# Fitting a nanobody to a Chloroflexota cupin

A tryptophan flanked by two prolines is the landmark of this site on a cupin type-2 domain-containing protein from Chloroflexota. Nearby lie a glycine-rich loop, several strand valines and some charged side chains. The binder is a nanobody, and all structures and binding outcomes here are computed, not measured.

Target sequence: MTTLTQLEWRTMADDHRYLIRDMALGDTTISETVLHPDQSTKGHAHPWPEVYLCNAGEGTLYLDHDGGHPLVAGARYVIPGGVHHRVSTVKGVTFTCVFEGPRR

Starting nanobody: QVQLQESGGGVVGPGGSLRLACAFSGRTFRIDVFAWFRQTPGEERDFVAAIRSDNGGTSYGDFVEGRFTITRDNAKNTVNLQMNFLKPEDTADYYCAAIEETGPLRYKEYWGQGTQVTVSS

Computed backbone of the complex, before any changes:
């Protein structure tokens, strides 16, 4: 009997702000964030680069002091290491973050 | 290759200050980010601070809360971490790291040997 194996999410946060779920794929972490309407992520930085892929909805990706970048379905960004980043949304946005190694 | 060597660790009382230095050498023109991490036994390394080579932009881990400052001295080829208002929770091995970004998702890490900071309770 042949079995298709489904990758499993591990919930990292689930509250009024967002649902964050991670899965490991080899040495890479794939993280999905469902950012709820009228919410913003807290913002954070790390020294390694990270890829942002917008799956659905719309929001704005802020990098340090710059104005903001559209985070809409199909958007694909690389955030350089050491750059503070934050996402906000009015109507809700779902995006995937991809980074090397475990969540740190 | 990139070589990193930390110095400046030691023992200090609560509320005190220390200045760590990370001397760097080798092919350092390729380094996009210099960073400090810390580690207590049995735990993962925690991000402390980073400074970008291209624009000097800095960032800090949440627990820093404005108490630490990362700087780069190109004349001395060092990256420094000024640590103020130290707490017993800051006791850890502190590591300098260098990140060479080689693609959108790819990077190489270089690490120093570490320097111990002990904040007596």
């Amino acid at each position: 009997m042949t079995t298709l194996t489904q990758l499993e999410w591990r919930t990292m946060a689930d509250d009024h702000r967002y649902l964050i779920r991670d899965m490991a794929l080899g040495d890479t972490t794939i993280s999905e964030t469902v950012l709820h309407p009228d919410q913003s992520t807290k913002g954070h930085a790390h020294p390694w680069p990270e890829v942002y892929l917008c799956n659905a909805g719309e929001g704005t990706l802020y990098l340090d002091h710059d104005g903001g970048h559209p985070l809409v379905a199909g958007a694909r960004y690389v955030i350089p290491g050491g750059v503070h980043h934050r996402v906000s949304t009015v109507k809700g946005v779902t995006f995937t973050c991809v980074f090397e190694g475990p969540r740190r | 290759q990139v070589q990193l060597q930390e110095s400046g660790g030691g023992v200090v009382g609560p509320g005190g200050s220390l200045r760590l230095a990370c001397a760097f050498s080798g092919r350092t023109f390729r380094i996009d980010v210099f960073a400090w991490f810390r580690q207590t036994p049995g735990e993962e390394r925690d991000f402390v601070a980073a400074i970008r080579s291209d624009n000097g932009g800095t960032s800090y881990g949440d627990f820093v809360e404005g108490r630490f400052t990362i700087t780069r001295d190109n004349a001395k080829n060092t990256v420094n971490l000024q640590m103020n208002f130290l707490k017993p929770e800051d006791t850890a091995d502190y590591y300098c790291a260098a990140i060479e970004e080689t693609g959108p998702l790819r990077y190489k890490e270089y690490w120093g040997q570490g320097t111990q900071v002990t904040v007596s309770s």

Residues are numbered sequentially along each chain, without an antibody numbering scheme. In the starting model, binder Val33, Ala35, Phe37, Phe47 and Ile99 gather around target Pro47, just before Trp48 and Pro49. The binder's CDR2 loop meets target Gly81 and Gly82, while its CDR3 stretches across to target Val98, Glu100 and Arg104. Every mutation is in the binder, and each design is compared with its parent, the best design so far.

## CDR3 and the charged edge

Arg106Val, in CDR3, is predicted to bind worse. The arginine only grazes target Pro49 and Glu100, and valine makes no lasting contact. The larger changes are next door, where binder Tyr107 loses its hydrogen bond to target Arg104 and binder Glu109 loses its salt bridge to the same residue. A long, positive side chain at 106 may help position this stretch of the loop.

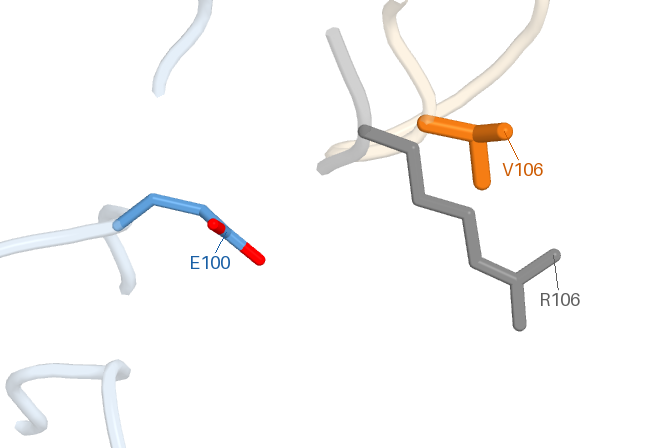
Arg106Val near target Glu100, with the old side chain gray, the new one orange and target residues blue, as in all the close-ups. Dashes in these pictures mark polar contacts in a single prediction; a bond that most other predictions lack is treated as absent in the text.

Pairing Arg52Trp in CDR2 with Arg106His brings a large predicted loss. In the parent, Arg52 hydrogen-bonds to the backbone of target Gly81 and Arg106 sits lightly against the target. The variant cannot be placed reliably, so there are no new contacts to read, and either mutation could be responsible.

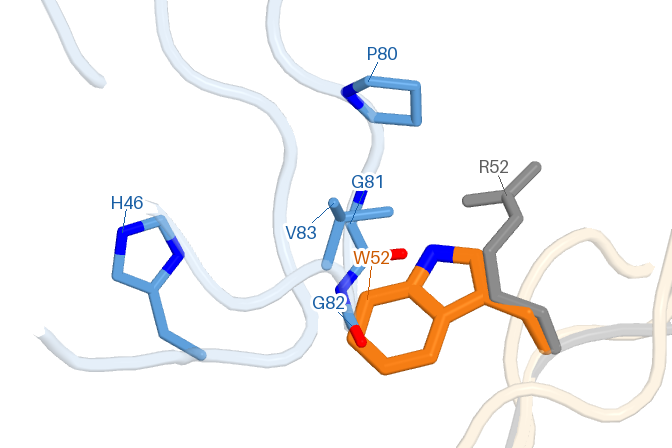
Arg52Trp, overlaid on the parent's pose, with target His46, Pro80, Gly81, Gly82 and Val83.

Tyr107Leu with Glu109Trp, both in CDR3, is predicted to impair binding severely. The parent's Tyr107 lies against target Trp48, Pro49 and Glu100 and hydrogen-bonds to target Arg104, which also pairs with binder Glu109. No dependable binding mode emerges for the variant. Losing both polar partners of that arginine is a plausible cause, though the mutations cannot be judged separately.

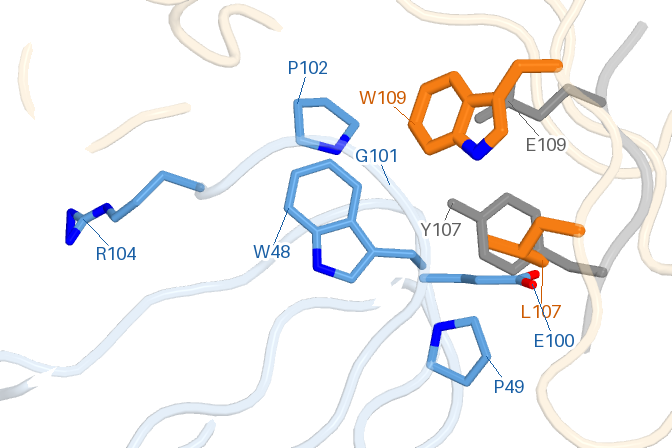
Tyr107Leu and Glu109Trp with target Trp48, Pro49, Glu100 and Arg104.

## Around the glycine loop and Val78

With Gly57Tyr in CDR2 and Ile99Val in CDR3, predicted binding is improved. Gly57 has no lasting contact, whereas tyrosine rests against target Asp64, Gly82 and Val83 and hydrogen-bonds to Asp64 and the His84 backbone. A ring tipped with a hydroxyl suits such a partly polar surface. Binder position 99 touches target Pro47 before and after, so the contacts point toward the tyrosine, although this design alone cannot assign credit. Both mutations are carried into the new parent.

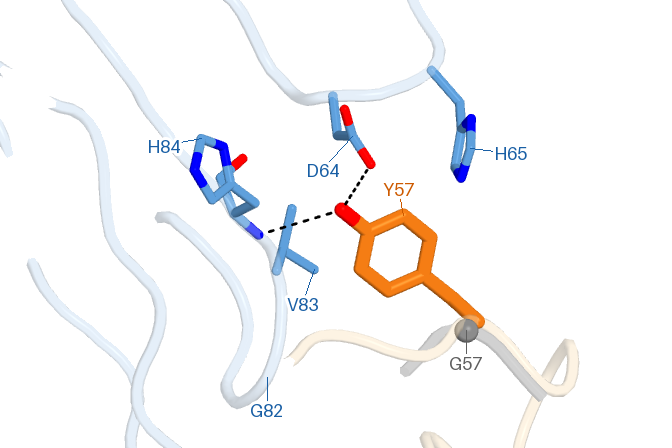
Gly57Tyr with target Asp64, Gly82, Val83 and His84.

Pro104Val, in CDR3, leaves predicted binding essentially unchanged. Proline sits against target Val78, while valine only brushes Pro49, Val51 and Val78. Binder Tyr57 also loses its hydrogen bond to target Asp64. Neither that bond nor the proline's close fit seems essential, and the parent keeps Pro104.

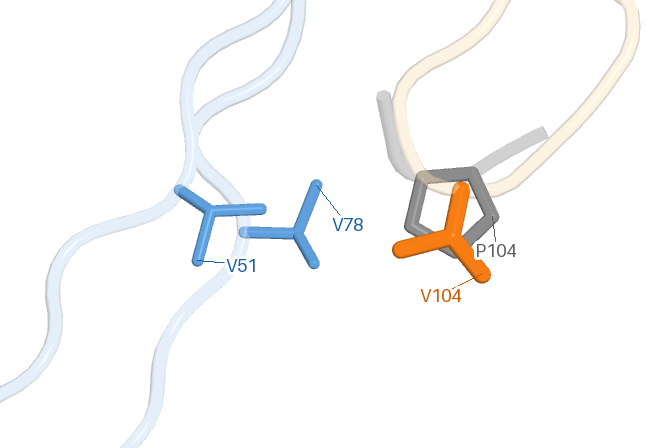
Pro104Val with target Val51 and Val78.

Shortening a CDR3 side chain with Glu101Asp is expected to hurt. Glutamate lies against target Pro49 and hydrogen-bonds to the Gly81 backbone. Aspartate loses the bond and hardly reaches Pro49, and binder Pro104 comes away from target Val78. Since the charge is the same, the missing methylene probably explains the difference.

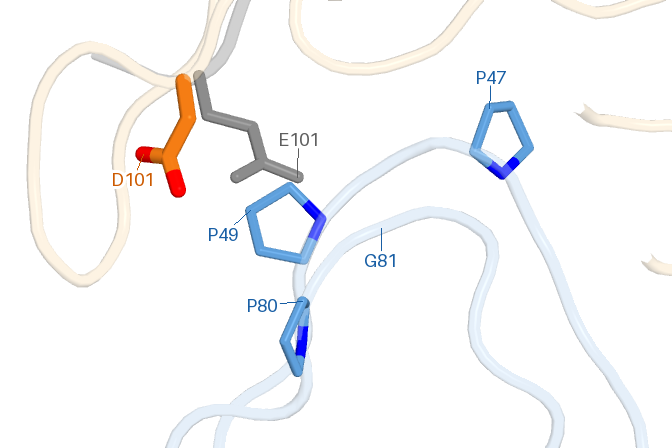
Glu101Asp with target Pro47, Pro49, Pro80 and Gly81.

## Trp48 and the neighboring strands

Ser59Asp in CDR2 together with Tyr107Phe is predicted to bind much worse. In the parent, Ser59 hydrogen-bonds to the backbone of target Gly82, and Tyr107 now has backbone hydrogen bonding with target Glu100 alongside its bond to Arg104. The variant's placement is too uncertain to interpret. Aspartate cannot normally donate a hydrogen bond and phenylalanine lacks the hydroxyl, so either could contribute.

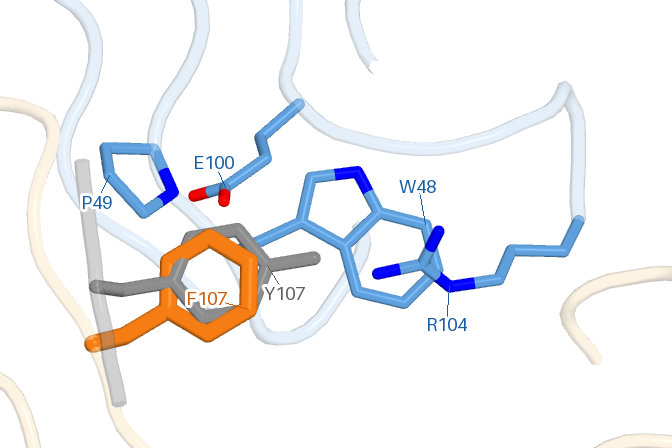
Tyr107Phe with target Trp48, Pro49, Glu100 and Arg104.

Tyr107Trp on its own gives a large predicted loss. Tryptophan still covers target Trp48, Pro49 and Glu100, but the hydrogen bonds to Glu100 and Arg104 disappear. An aromatic surface is apparently not enough here, and tyrosine's particular size and hydroxyl may be what allow packing and hydrogen bonding together.

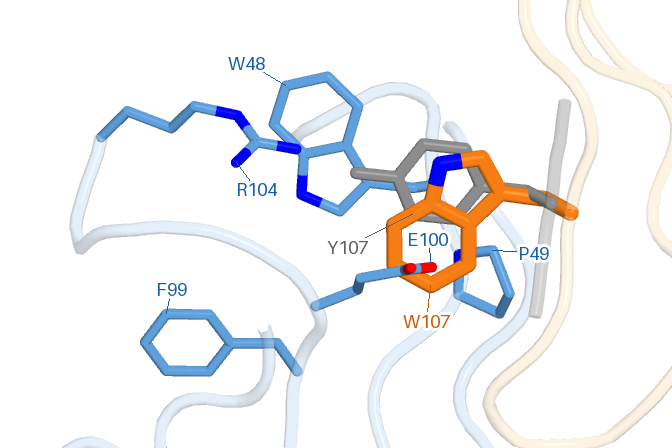
Tyr107Trp with target Trp48, Pro49, Phe99, Glu100 and Arg104.

Leu105Ile, in CDR3, gives a large predicted gain. The parent's leucine touches target Val98 and Phe99, and isoleucine extends that contact to Glu50 and Val51. Its neighbor, binder Arg106, gains a salt bridge to target Asp27 and a hydrogen bond to Thr28. Isoleucine has the same atoms as leucine but branches closer to the backbone, which may fit these strands better and favor an extended loop shape. This design becomes the parent.

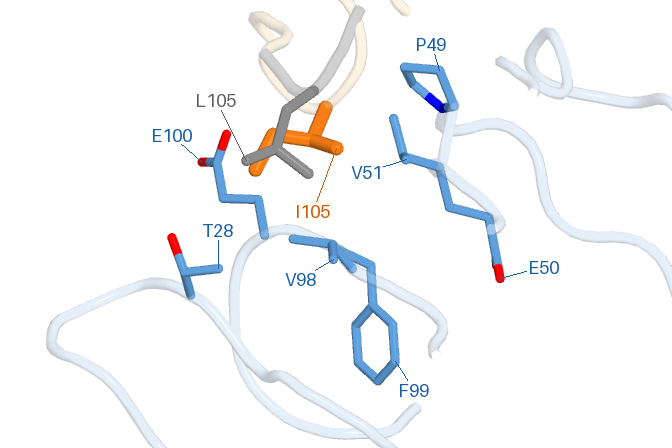
Leu105Ile with target Thr28, Glu50, Val51, Val98, Phe99 and Glu100.

## The target's glycine backbone and acidic patch

Predicted binding is reduced by Ser59Asn. Asparagine keeps the hydrogen bond to the backbone of target Gly82 and adds contact with Ala45. However, binder Phe47 loses touch with target His46, and binder Tyr57 loses its bond to the target's His84 backbone. The larger side chain seems to disturb its neighbors.

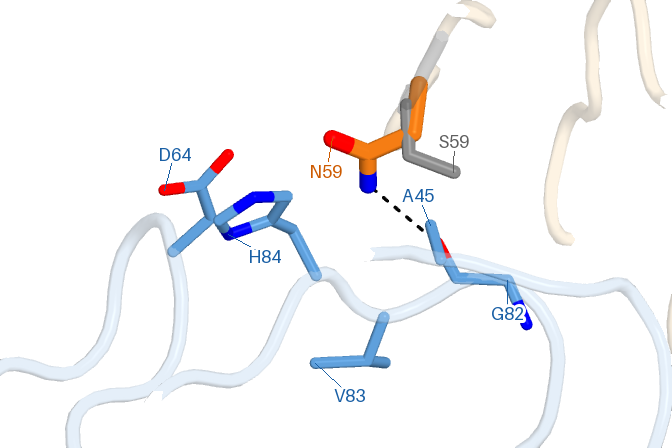
Ser59Asn with target Ala45, Asp64, Gly82, Val83 and His84.

Arg52Ser is expected to hurt badly. The parent's arginine reaches the backbone of target Gly81, and the serine variant yields no trustworthy model of the complex. Serine can also donate a hydrogen bond, but it is uncharged and probably too short to do the same job.

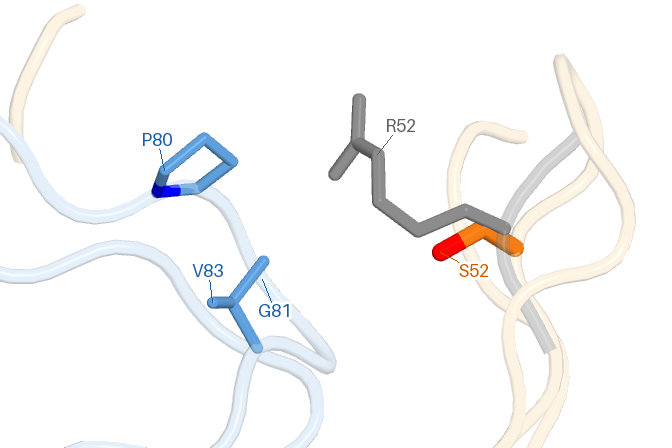
Arg52Ser with target Pro80, Gly81 and Val83.

Arg106Lys is predicted to bind about as well as the parent. Arginine at this point forms salt bridges with target Asp27 and Glu100 and a hydrogen bond with Thr28. Lysine lies against Glu100 and keeps only that salt bridge. A long, positive side chain near Glu100 thus appears sufficient, with the Asp27 and Thr28 contacts optional. Arg106 stays in the parent.

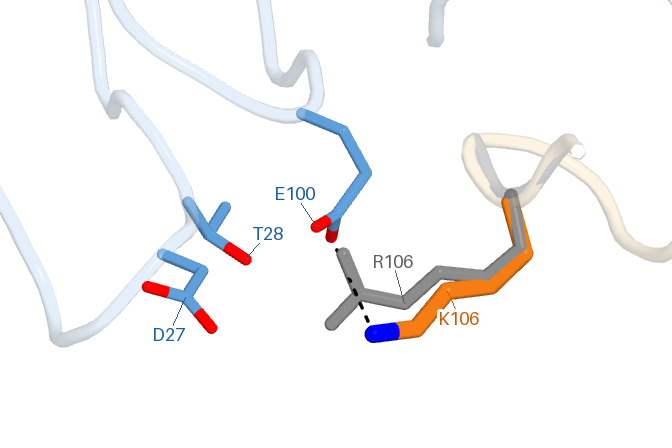
Arg106Lys with target Asp27, Thr28 and Glu100.

Arg52Phe is predicted to impair binding greatly. Phenylalanine has no side-chain donor to replace arginine's hydrogen bond to target Gly81, and the nanobody's position on the target becomes uncertain. Bulk alone does not seem to stand in for arginine.

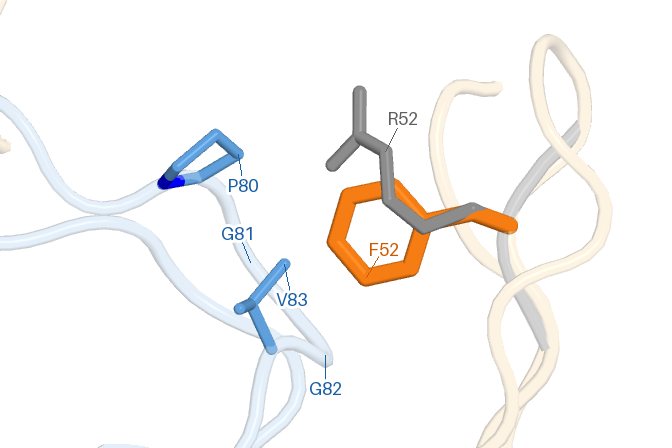
Arg52Phe, overlaid on the parent's pose, with target Pro80, Gly81, Gly82 and Val83.

For Glu101Asp combined with Arg106Tyr, predicted binding is sharply reduced. The parent uses Glu101 against target Pro49 and Gly81, and Arg106 against target Asp27, Thr28 and Glu100. The variant has no reliable placement. Glu101Asp was already unfavorable in an earlier parent, and losing the positive charge at 106 may add to that, but the tyrosine is not tested alone.

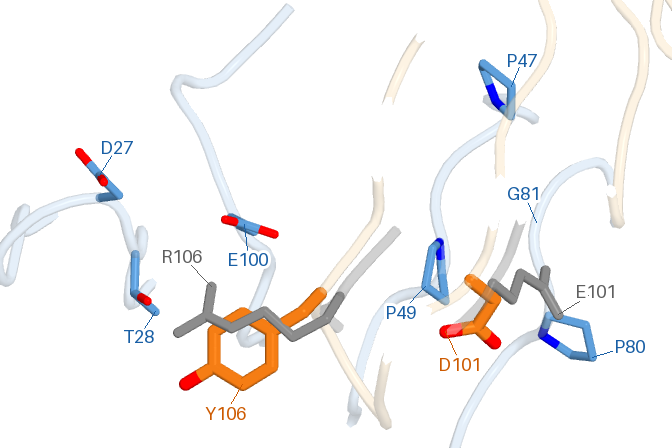
Arg106Tyr and Glu101Asp with target Asp27, Thr28, Pro49, Gly81 and Glu100.

## The strand valines, Pro47 and the loop beside it

Pro104Met with Ile105Gly produces a predicted loss. In the parent, Pro104 meets target Val78 and Ile105 covers target Glu50, Val51, Val98 and Phe99. Methionine and glycine only skim the area around Val51 and Val78, and binder Arg106 loses its links to target Asp27, Thr28 and Glu100. Removing the isoleucine side chain while making the loop more flexible is a likely explanation, though the share of each mutation is unknown.

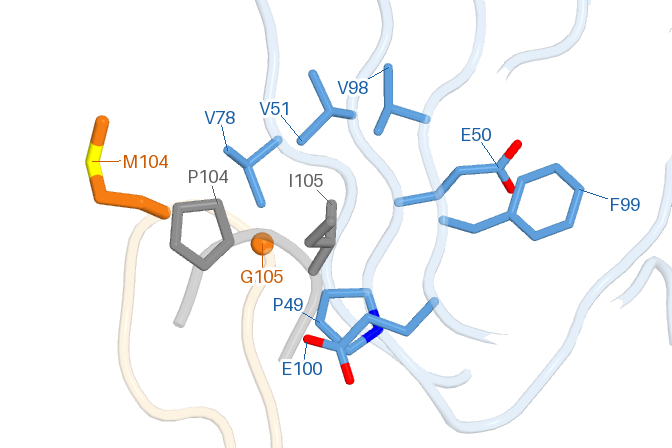
Ile105Gly and Pro104Met with target Glu50, Val51, Val78, Val98 and Phe99.

Val99Ile, which restores the starting residue, makes no appreciable difference to predicted binding. Both side chains rest on target Pro47, so the extra carbon seems to matter little. This suggests that Gly57Tyr supplied the earlier predicted gain when the two positions changed together. The parent retains Val99.

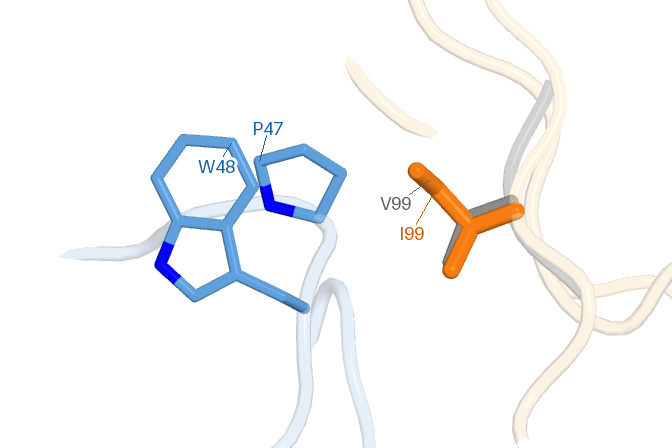
Val99Ile with target Pro47 and Trp48.

Ser59His is predicted to bind far worse. Histidine presses against target Gly82 and Val83 but lacks serine's hydrogen bond to the Gly82 backbone. Binder Ala35 and Phe47 both lose target Pro47, and Phe47 also loses His46. As with asparagine, a larger residue here appears to push neighboring parts of the interface out of place.

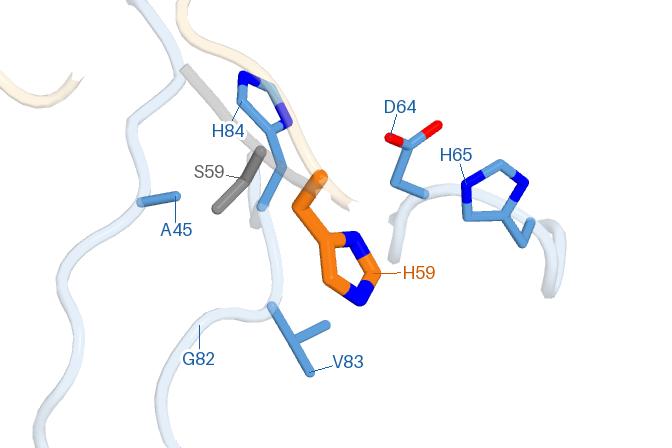
Ser59His with target Ala45, Asp64, Gly82, Val83 and His84.

Arg52Ile results in a large predicted loss. Isoleucine touches target Gly82 but cannot make arginine's hydrogen bond to Gly81. Binder Tyr57 loses its packing with target Gly82 and Val83 and its bond to the His84 backbone. Binder Tyr107 gains a hydrogen bond to the backbone of target Glu100, which evidently does not compensate. Arg52 may therefore help seat CDR2 as a whole.

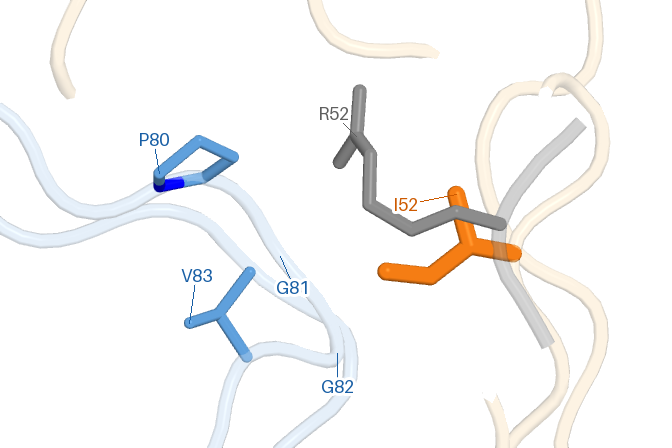
Arg52Ile with target Pro80, Gly81, Gly82 and Val83.

## The whole interface

The best design overall carries Gly57Tyr, Ile99Val and Leu105Ile. It is predicted to bind far better than the starting nanobody, and its interface is modelled with confidence.

Final nanobody: QVQLQESGGGVVGPGGSLRLACAFSGRTFRIDVFAWFRQTPGEERDFVAAIRSDNGYTSYGDFVEGRFTITRDNAKNTVNLQMNFLKPEDTADYYCAAVEETGPIRYKEYWGQGTQVTVSS

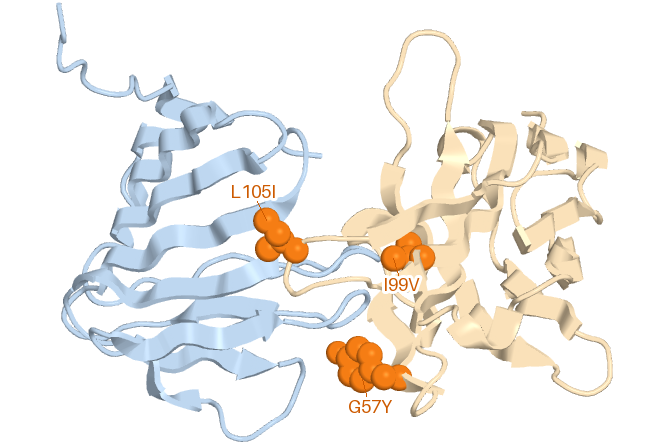
The final complex, with the target pale blue, the binder pale orange and the side chains that differ from the start shown as orange spheres.

The predicted interface centers on nonpolar packing around target Pro47, supplied by binder Val33, Ala35, Phe37, Phe47 and Val99. Of these, only position 99 is varied, and valine and isoleucine serve about equally.

Along the target's glycine loop, the predictions favor side chains that reach the backbone without crowding it. That means binder Arg52 and the full length of Glu101 at target Gly81, and a small Ser59 at target Gly82. Binder Tyr57 extends the interface over target Val83 and toward Asp64 and His84.

Across CDR3, they favor the branched, nonpolar Ile105 against target Val51, Val98 and Phe99, and arginine or lysine at binder position 106 beside target Glu100. Binder Tyr107 combines packing on target Trp48 and Pro49 with a hydrogen bond to target Arg104. Binder Glu109 pairs with that arginine too, though its own contribution is not isolated, and binder position 104 accepts valine as well as proline.

The predictions argue against replacing binder Arg52, enlarging Ser59, shortening Glu101, removing the positive charge at 106 or trading Tyr107 for tryptophan. On this surface, an added contact is expected to help only if the neighboring side chains can stay seated.